The target was an HK97 gp10 family phage protein from Streptomyces.

Target sequence: MADGCKFVLRATYTDVGGEMVATVGLVVANTPAAAEAIESRIERIQSDAVGSDRAPTVRPFAVPGTQAAAWSEKMGIGGAATQVYLPDSPYTVTITTGPTDSARPVGQLPEPWAFIGFEERAPYRNTAKALAAIYADDLRRTVLGK

Starting binder sequence: LDFSPEEIEEIREYFRKRGIRVYIYFSAADRSRNSEETREAKRILEELFIPGLGTKEEDIENV

A model of the two together, with the target as the first chain:
């Protein structure tokens, strides 16, 4: 991570049906301003990734013995990553999603998440955004008291 | 993220209906930083479940 980052903890999640795997990174920065700057830097990198492998916002972490055993950057994760800074905190949450071990797509999200415009028929990006929203909502309410 | 509380609940129900559960597995990225702040961050991640996506306690494993 860039300067101003103290450490990153990662956790990997799977669904029961084996459709999706996600790695979540909790970035802990020196200050709230540093956490916001880290989010902004990630956003610039993602916006500049044209015609190349788009970088995950958090490096996938495989979990042996689970449906996430083969989870890796090579499983078509371009565009399937997001990040969110939590205002007034030293935290930025990063999420990268993808398939478990095959090209099994995650089911389509409800409207308005089902818009298309581009390769958002690739449900992993919509799933990453949705999980980030839920994560941010939960974190704000239960941990930060807001 | 610009989701209303109503949209958040719709998203949770969408995942719940599909039988999606979240299994939490930690990777210890830096054991030399076993400070109180590191323990707090780990506790935060352990407490961040996506309610309604599935059973969490039965499917939680630490790696």
């Amino acid at each position: 991570m860039a300067d101003g980052c103290k450490f990153v903890l990662r956790a990997t999640y799977t669904d029961v049906g084996g459709e999706m795997v996600a790695t979540v990174g909790l970035v802990v920065a020196n200050t709230p301003a540093a956490a916001e700057a880290i989010e902004s830097r990630i956003e610039r990198i993602q916006s500049d990734a044209v015609g190349s492998d788009r970088a995950p916002t958090v490096r996938p972490f495989a979990v042996p013995g689970t449906q996430a055993a083969a989870w890796s950057e090579k499983m078509g994760i371009g565009g399937a990553a997001t990040q969110v800074y939590l205002p007034d905190s030293p935290y930025t949450v990063t999420i990268t999603t993808g398939p478990t071990d095959s090209a099994r797509p995650v089911g389509q999200l409800p409207e308005p998440w089902a818009f298309i415009g581009f390769e958002e028929r690739a449900p992993y990006r919509n799933t990453a955004k949705a999980l980030a929203a839920i994560y941010a909502d939960d974190l704000r309410r239960t941990v930060l008291g807001k | 993220l610009d989701f209303s509380p109503e949209e958040i609940e719709e998203i949770r129900e969408y995942f719940r209906k599909r039988g999606i559960r979240v299994y939490i597995y930690f990777s210890a990225a830096d054991r030399s930083r076993n400070s109180e702040e590191t323990r707090e961050a780990k506790r935060i991640l352990e407490e961040l479940f996506i309610p309604g996506l599935g059973t969490k306690e039965e499917d939680i494993e630490n790696v």

Every structure and binding outcome that follows was computed, and none was measured.

## Candidate 1

When we changed the binder's Leu1 to Tyr, Arg21 to Met and Tyr25 to Leu, predicted binding weakened. In the parent, meaning the best design so far, Leu1 rested on target Ala132 and Ala133. Along the binder's strand, Arg21 lay against target Val16, and Tyr25 grazed target Arg10 and Ala11. The candidate could not be placed reliably, so its contacts offered no explanation.

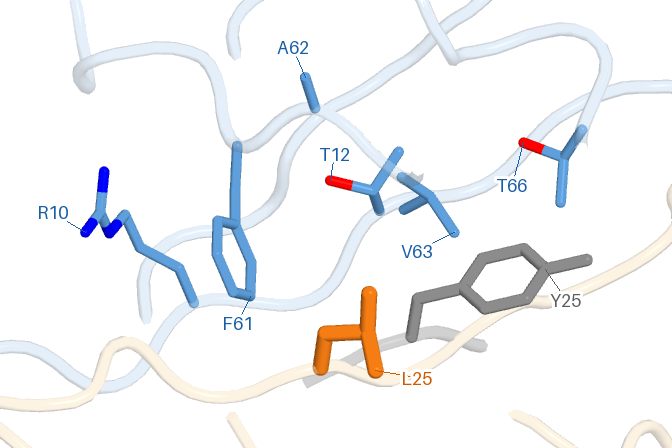
Tyr25 to Leu near target Arg10, Thr12 and Phe61, with the old side chain gray, the new one orange and target residues blue. These views use one predicted model apiece and draw its polar contacts as dashes; only those that persist from model to model count as bonds in the text.

## Candidate 2

Predicted binding held with Tyr14 to Met, Val22 to Pro and Phe26 to Trp. Tyr14, in the first helix, had hydrogen-bonded to the target's Gly107 backbone and leaned on its Leu109 and Pro110; methionine met target Trp113 instead. Pro22 still touched target Tyr13, and Trp26 reached target Leu9. Gains may have offset losses, and the parent stayed.

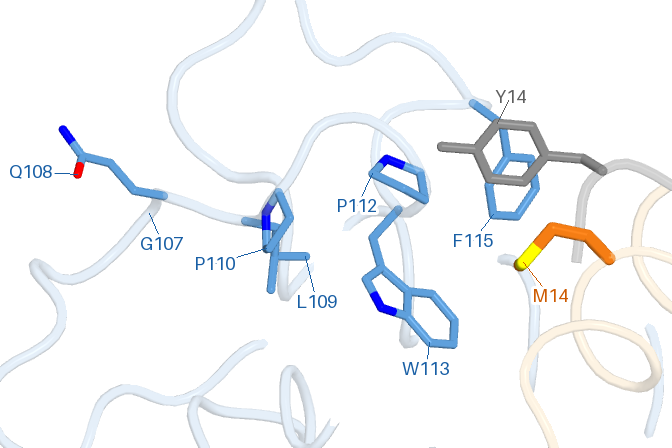
Tyr14 to Met beside target Gly107, Leu109, Pro110 and Trp113.

## Candidate 3

After Glu7 to Val, Tyr25 to His and Ser27 to Leu, modelled binding fell. The original residues only brushed the target, Glu7 at Pro112 and the others around Arg10. With no dependable structure for the candidate, the cause remained open.

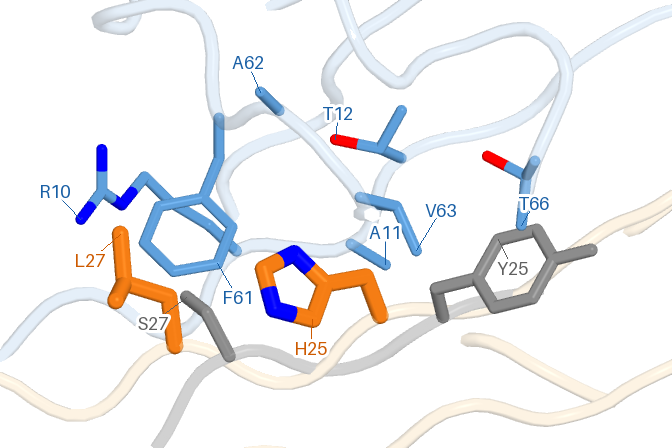
Tyr25 to His and Ser27 to Leu, laid onto the parent's pose near target Arg10, Ala11 and Phe61.

## Candidate 4

Introducing Tyr14 to Leu, Arg18 to Lys and Thr38 to Arg left predicted binding essentially unchanged. Leucine lacks the hydroxyl that tyrosine offers for hydrogen bonding, while lysine keeps the charge that paired Arg18 with target Glu19. Thr38 had skimmed target Phe7 and Leu9. The new arrangement was uncertain, and we kept the parent.

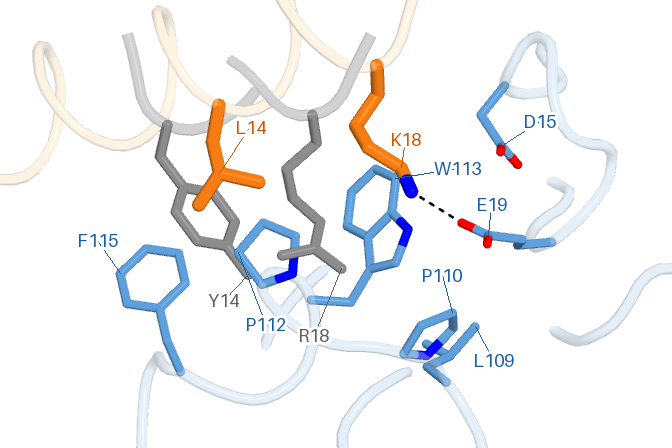
Arg18 to Lys and Tyr14 to Leu near target Asp15, Glu19, Leu109 and Pro110.

## Candidate 5

With Leu1 to Tyr, Ala29 to Leu and Glu37 to Gln, computed binding worsened. Ala29 had no stable partner, but Glu37, in the second helix, lay against target Lys6 and Phe7 and formed a salt bridge with that lysine. Neutral glutamine cannot make such a bridge. That was a plausible cost, though no trustworthy pose emerged to check it.

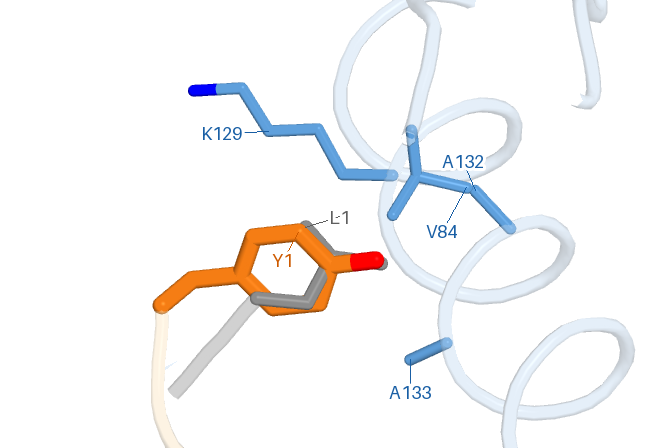
Leu1 to Tyr, laid onto the parent's pose near target Lys129, Ala132 and Ala133.

## Candidate 6

Leu1 to Ser, Ile11 to Leu and Ile20 to Tyr moved predicted binding upward. Ser1 let go of the target, while Leu11 occupied the same hydrophobic patch as isoleucine, on target Trp113, Ala130 and Ile134. In the strand, Ile20 had touched target Asp15; tyrosine also spread across target Tyr13, Thr14 and Met20. That wider coverage may have helped, though it was never tested alone. This became the parent.

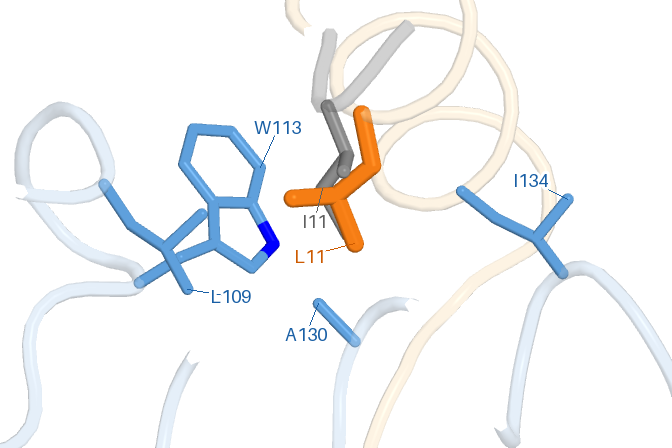
Ile11 to Leu among target Leu109, Trp113, Ala130 and Ile134.

## Candidate 7

When Arg21 to Ile, Tyr25 to Asn and Asp30 to Pro went in, predicted binding weakened. Notice how the parent's strand paired with the target's: Arg21 and Tyr25 made backbone hydrogen bonds to target Thr14 and Arg10, respectively. Tyr25 also leaned on target Arg10 and Phe61, and Asp30 on target Leu9. Proline could have strained its loop, but the structure was too uncertain to tell.

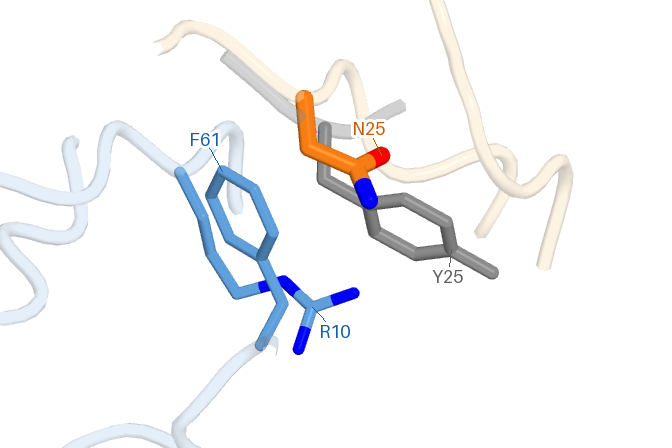
Tyr25 to Asn beside target Arg10 and Phe61.

## Candidate 8

Modelled binding held with Glu47 to Ile and Ile50 to Leu, both in the second helix. Ile47 remained marginal, grazing target Thr142 as well as Val143, and position 50 still had no steady partner. Salt bridges appeared elsewhere, from binder Asp2 to target Lys129 and binder Glu9 to target Arg141, without a net gain. The parent stayed.

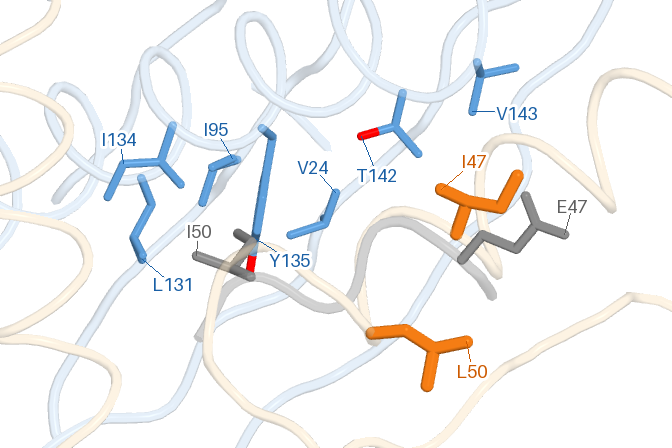
Glu47 to Ile and Ile50 to Leu near target Tyr135, Thr142 and Val143.

## Candidate 9

After Arg21 to Ser, Glu37 to Ala and Ala41 to Val, computed binding dropped sharply. Alanine removed the charge that Glu37 offered target Lys6, and most of the side chain that met target Phe7 and Val28. Ala41 already sat against that phenylalanine, so valine may have crowded it. Without a reliable pose, these remained guesses.

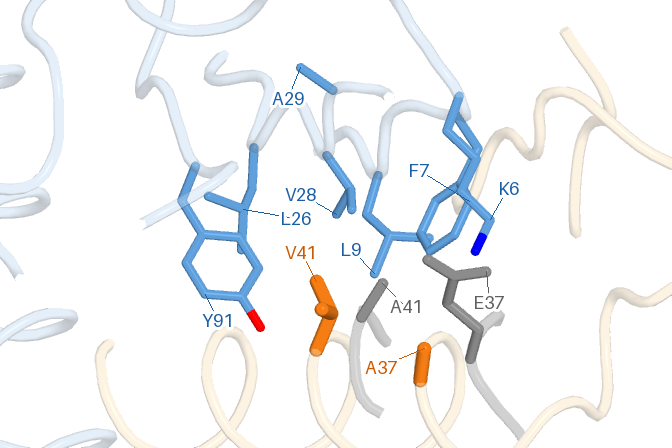
Ala41 to Val and Glu37 to Ala near target Lys6, Phe7 and Val28.

## Candidate 10

Introducing Tyr14 to Leu, Arg18 to Asn and Glu37 to Trp greatly weakened predicted binding. In the parent, Tyr14 hydrogen-bonded to the target's Gln108 backbone, Arg18 paired with target Asp15 and Glu19, and Glu37 with target Lys6. No convincing complex emerged. Since Leu14 had been tolerated in candidate 4, the lost charges seemed likelier causes.

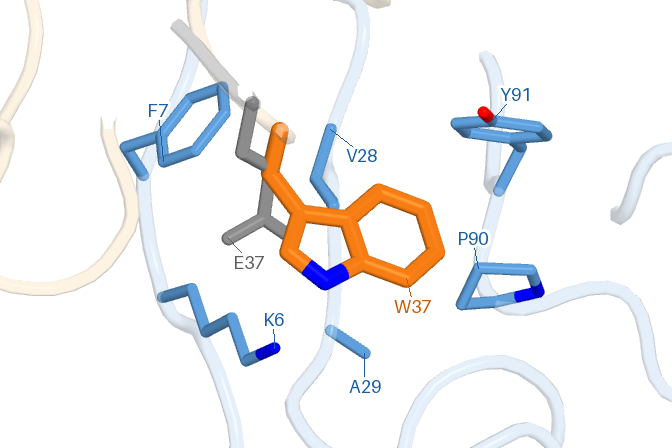
Glu37 to Trp beside target Lys6, Phe7 and Val28.

## Candidate 11

With Phe3 to Tyr, Thr38 to Val and Gly52 to Ser, modelled binding improved greatly. In the opening loop, Tyr3 stayed on target Ala130 and Ala133 but left Trp113. Valine, which has a methyl where threonine has a hydroxyl, turned a glancing touch on target Phe7 into real packing, as suits an aromatic surface. Ser52 added a hydrogen bond to target Asp138. We could not divide the credit, and all three went forward.

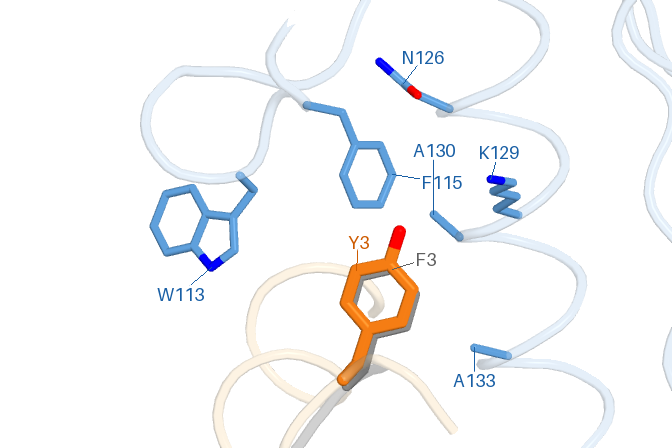
Phe3 to Tyr near target Trp113, Ala130 and Ala133.

## Candidate 12

Ser1 to Pro, Arg21 to His and Tyr25 to Leu moved predicted binding downward. Position 1 remained peripheral, and His21 kept the backbone bond to target Thr14 while adding contact with target Val16. Leu25 still met target Phe61 but lost both packing and backbone pairing with target Arg10. A loosened strand may have contributed.

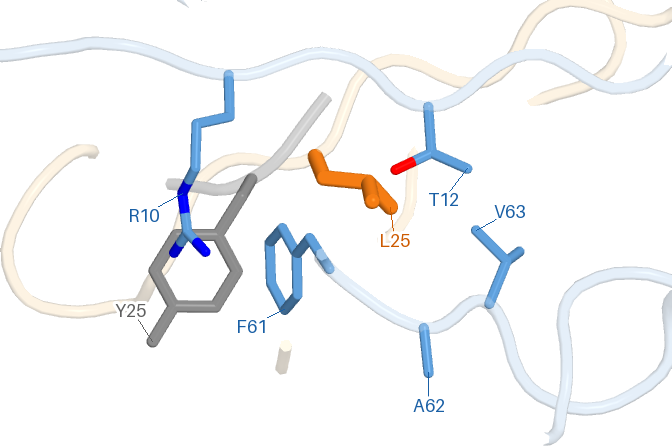
Tyr25 to Leu near target Arg10, Thr12 and Phe61.

## Candidate 13

When we introduced Arg31 to Ile and Pro51 to Arg, predicted binding improved. Neither original residue had engaged the target steadily. Ile31, in a loop, now gave target Lys6 and Phe7 a nonpolar surface to rest on. Arg51, in the second helix, lay along target Asp138 and hydrogen-bonded to target Thr142 and the Lys146 backbone, a job suited to its long reach. Either could have helped, and both entered the new parent.

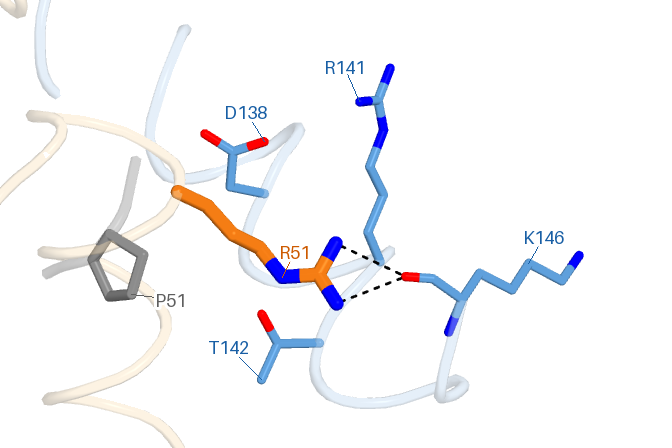
Pro51 to Arg near target Asp138, Arg141, Thr142 and Lys146.

## Candidate 14

Computed binding worsened with Leu11 to Phe, Tyr25 to Trp and Arg51 to Met. Phe11 and Trp25 kept their predecessors' partners, so the added bulk found nothing new. Met51 still lay on target Asp138 but could not replace arginine's hydrogen bonds, a plausible source of the decline.

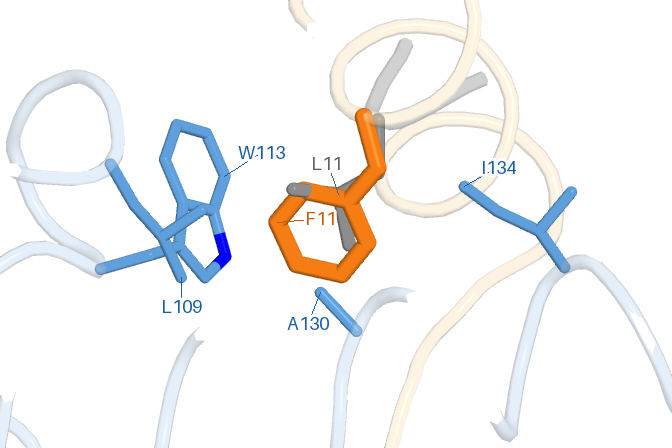
Leu11 to Phe among target Leu109, Trp113, Ala130 and Ile134.

## Candidate 15

After Ser1 to Met, Phe15 to Tyr and Arg51 to Ser, modelled binding fell steeply. Met1 hardly reached the target. Phe15, in the first helix, had nestled among target Leu109, Thr127, Ala130, Leu131 and Ile134. Tyrosine lost Leu109 and Ala130, perhaps because its hydroxyl suited this largely nonpolar pocket poorly. Ser51 also gave up arginine's hydrogen bonds, so there was more than one suspect.

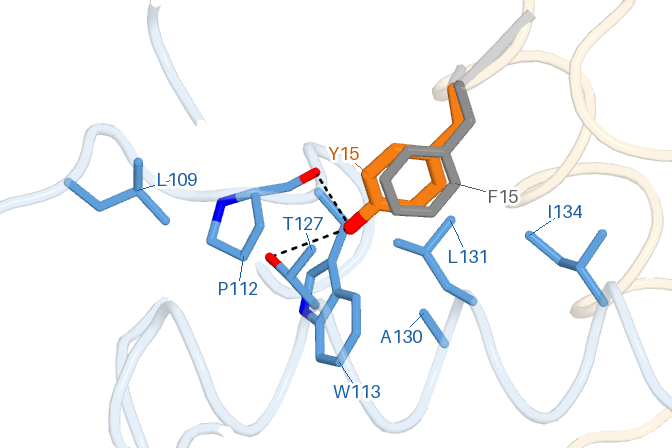
Phe15 to Tyr among target Leu109, Thr127, Ala130, Leu131 and Ile134.

## Candidate 16

Introducing Tyr25 to Asn, Ile31 to Lys and Lys42 to Leu left predicted binding about level. Asn25 preserved the backbone bond to target Arg10 and the contact with target Phe61, so a ring was apparently not essential. Lys31 lost hold of target Lys6 and Phe7, while Leu42 met target Leu9 as lysine had. The contacts did not explain why that loss was tolerated. We kept the parent.

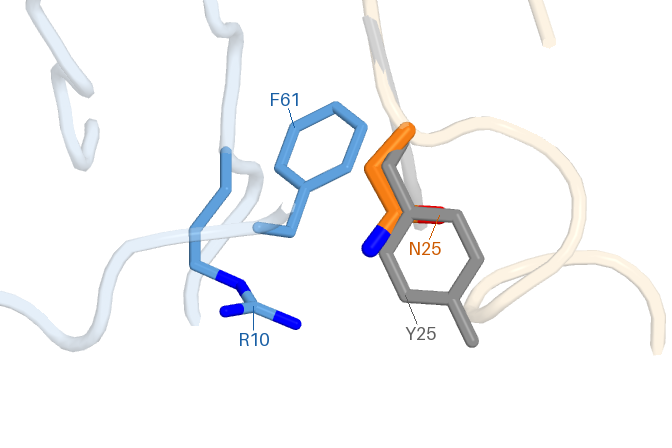
Tyr25 to Asn beside target Arg10 and Phe61.

## Candidate 17

With Arg18 to Asn, Tyr25 to Trp and Arg51 to Gln, computed binding worsened greatly. Short, neutral Asn18 lost the salt bridges to target Asp15 and Glu19. Trp25 stayed on target Phe61 but lost its backbone bond to target Arg10, and Gln51 did not reproduce arginine's hydrogen bonds. Extra packing around target Leu109 and Pro110 apparently could not compensate.

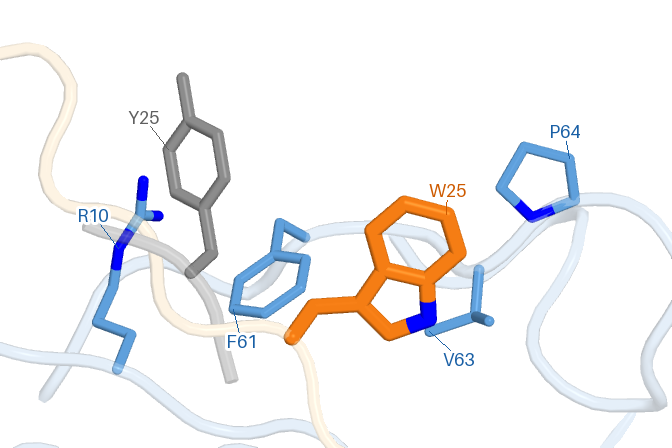
Tyr25 to Trp near target Arg10, Phe61 and Val63.

## Candidate 18

Arg18 to Lys, Ala28 to Asp and Ser52 to Gly moved predicted binding upward. Lys18 kept the salt bridge to target Glu19 and still touched target Asp15, while Asp28 only skimmed target Lys6 and Phe7. Restoring Gly52 removed the hydrogen bond to target Asp138, and neighboring binder Leu53 settled onto target Tyr135. The contacts did not clearly explain the gain, but all three changes were kept.

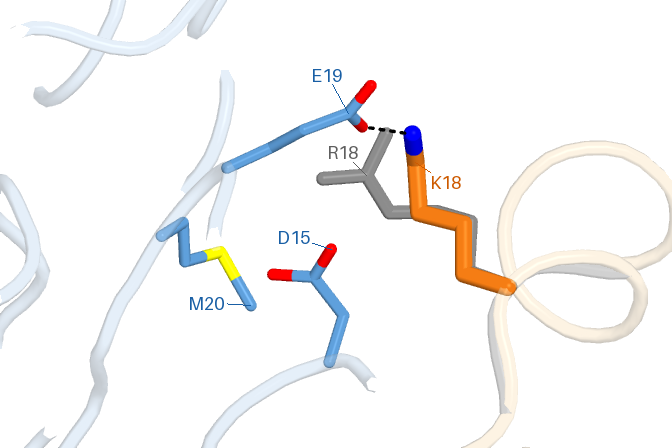
Arg18 to Lys near target Asp15, Glu19 and Met20.

## What the predictions favored

Candidate 18 was the best design overall, with a confidently modelled interface and far better predicted binding than the start. It combined the changes from candidates 6, 11, 13 and 18, with position 52 back at glycine.

Final binder sequence: SDYSPEEIEELREYFRKKGYRVYIYFSDADISRNSEEVREAKRILEELFIRGLGTKEEDIENV

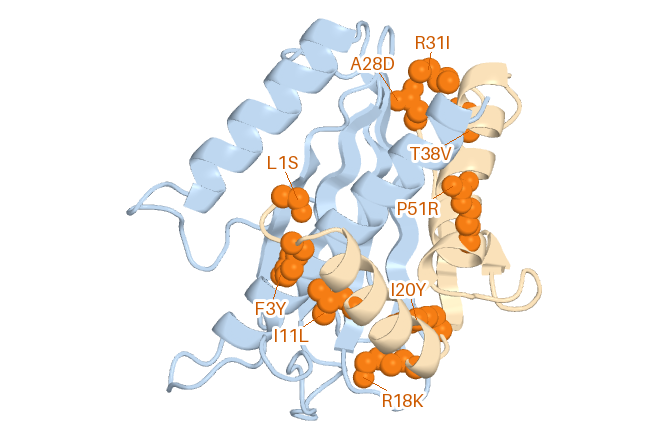
The final complex, with the target pale blue, the binder pale orange and side chains that differ from the start as orange spheres.

So what did this target want? Because changes always came in groups, each preference was an inference. The predictions favored hydrophobic packing around target Trp113, Ala130 and Ile134, supplied by binder Tyr3, Ile8, Leu11 and Phe15. They also favored a strand paired backbone to backbone with the target's, through binder Arg21, Tyr23 and Tyr25, with aromatic Tyr20 on target Tyr13.

Target Phe7 took nonpolar partners in binder Phe26, Ile31, Val38 and little Ala41. Binder Ile44, Leu45, Leu48, Phe49 and Leu53 continued that packing across target Leu26, Tyr13 and Tyr135.

Around these patches, the predictions favored matched charges: binder Arg12 facing target Asp137 and Asp138, lysine or arginine at binder position 18 facing target Glu19, and binder Glu37 facing target Lys6. Arginine was also preferred at binder position 51, although its hydrogen bonds were absent from the final model, where it sat near the like-charged target Arg141.

The predictions argued against removing the binder's charges at 18, 37 or 51, and more tentatively against a hydroxyl at 15, extra bulk at 11 or 41, and replacing Arg21. No candidate that replaced Tyr25 improved predicted binding, so the safer choice was to leave that strand pairing undisturbed.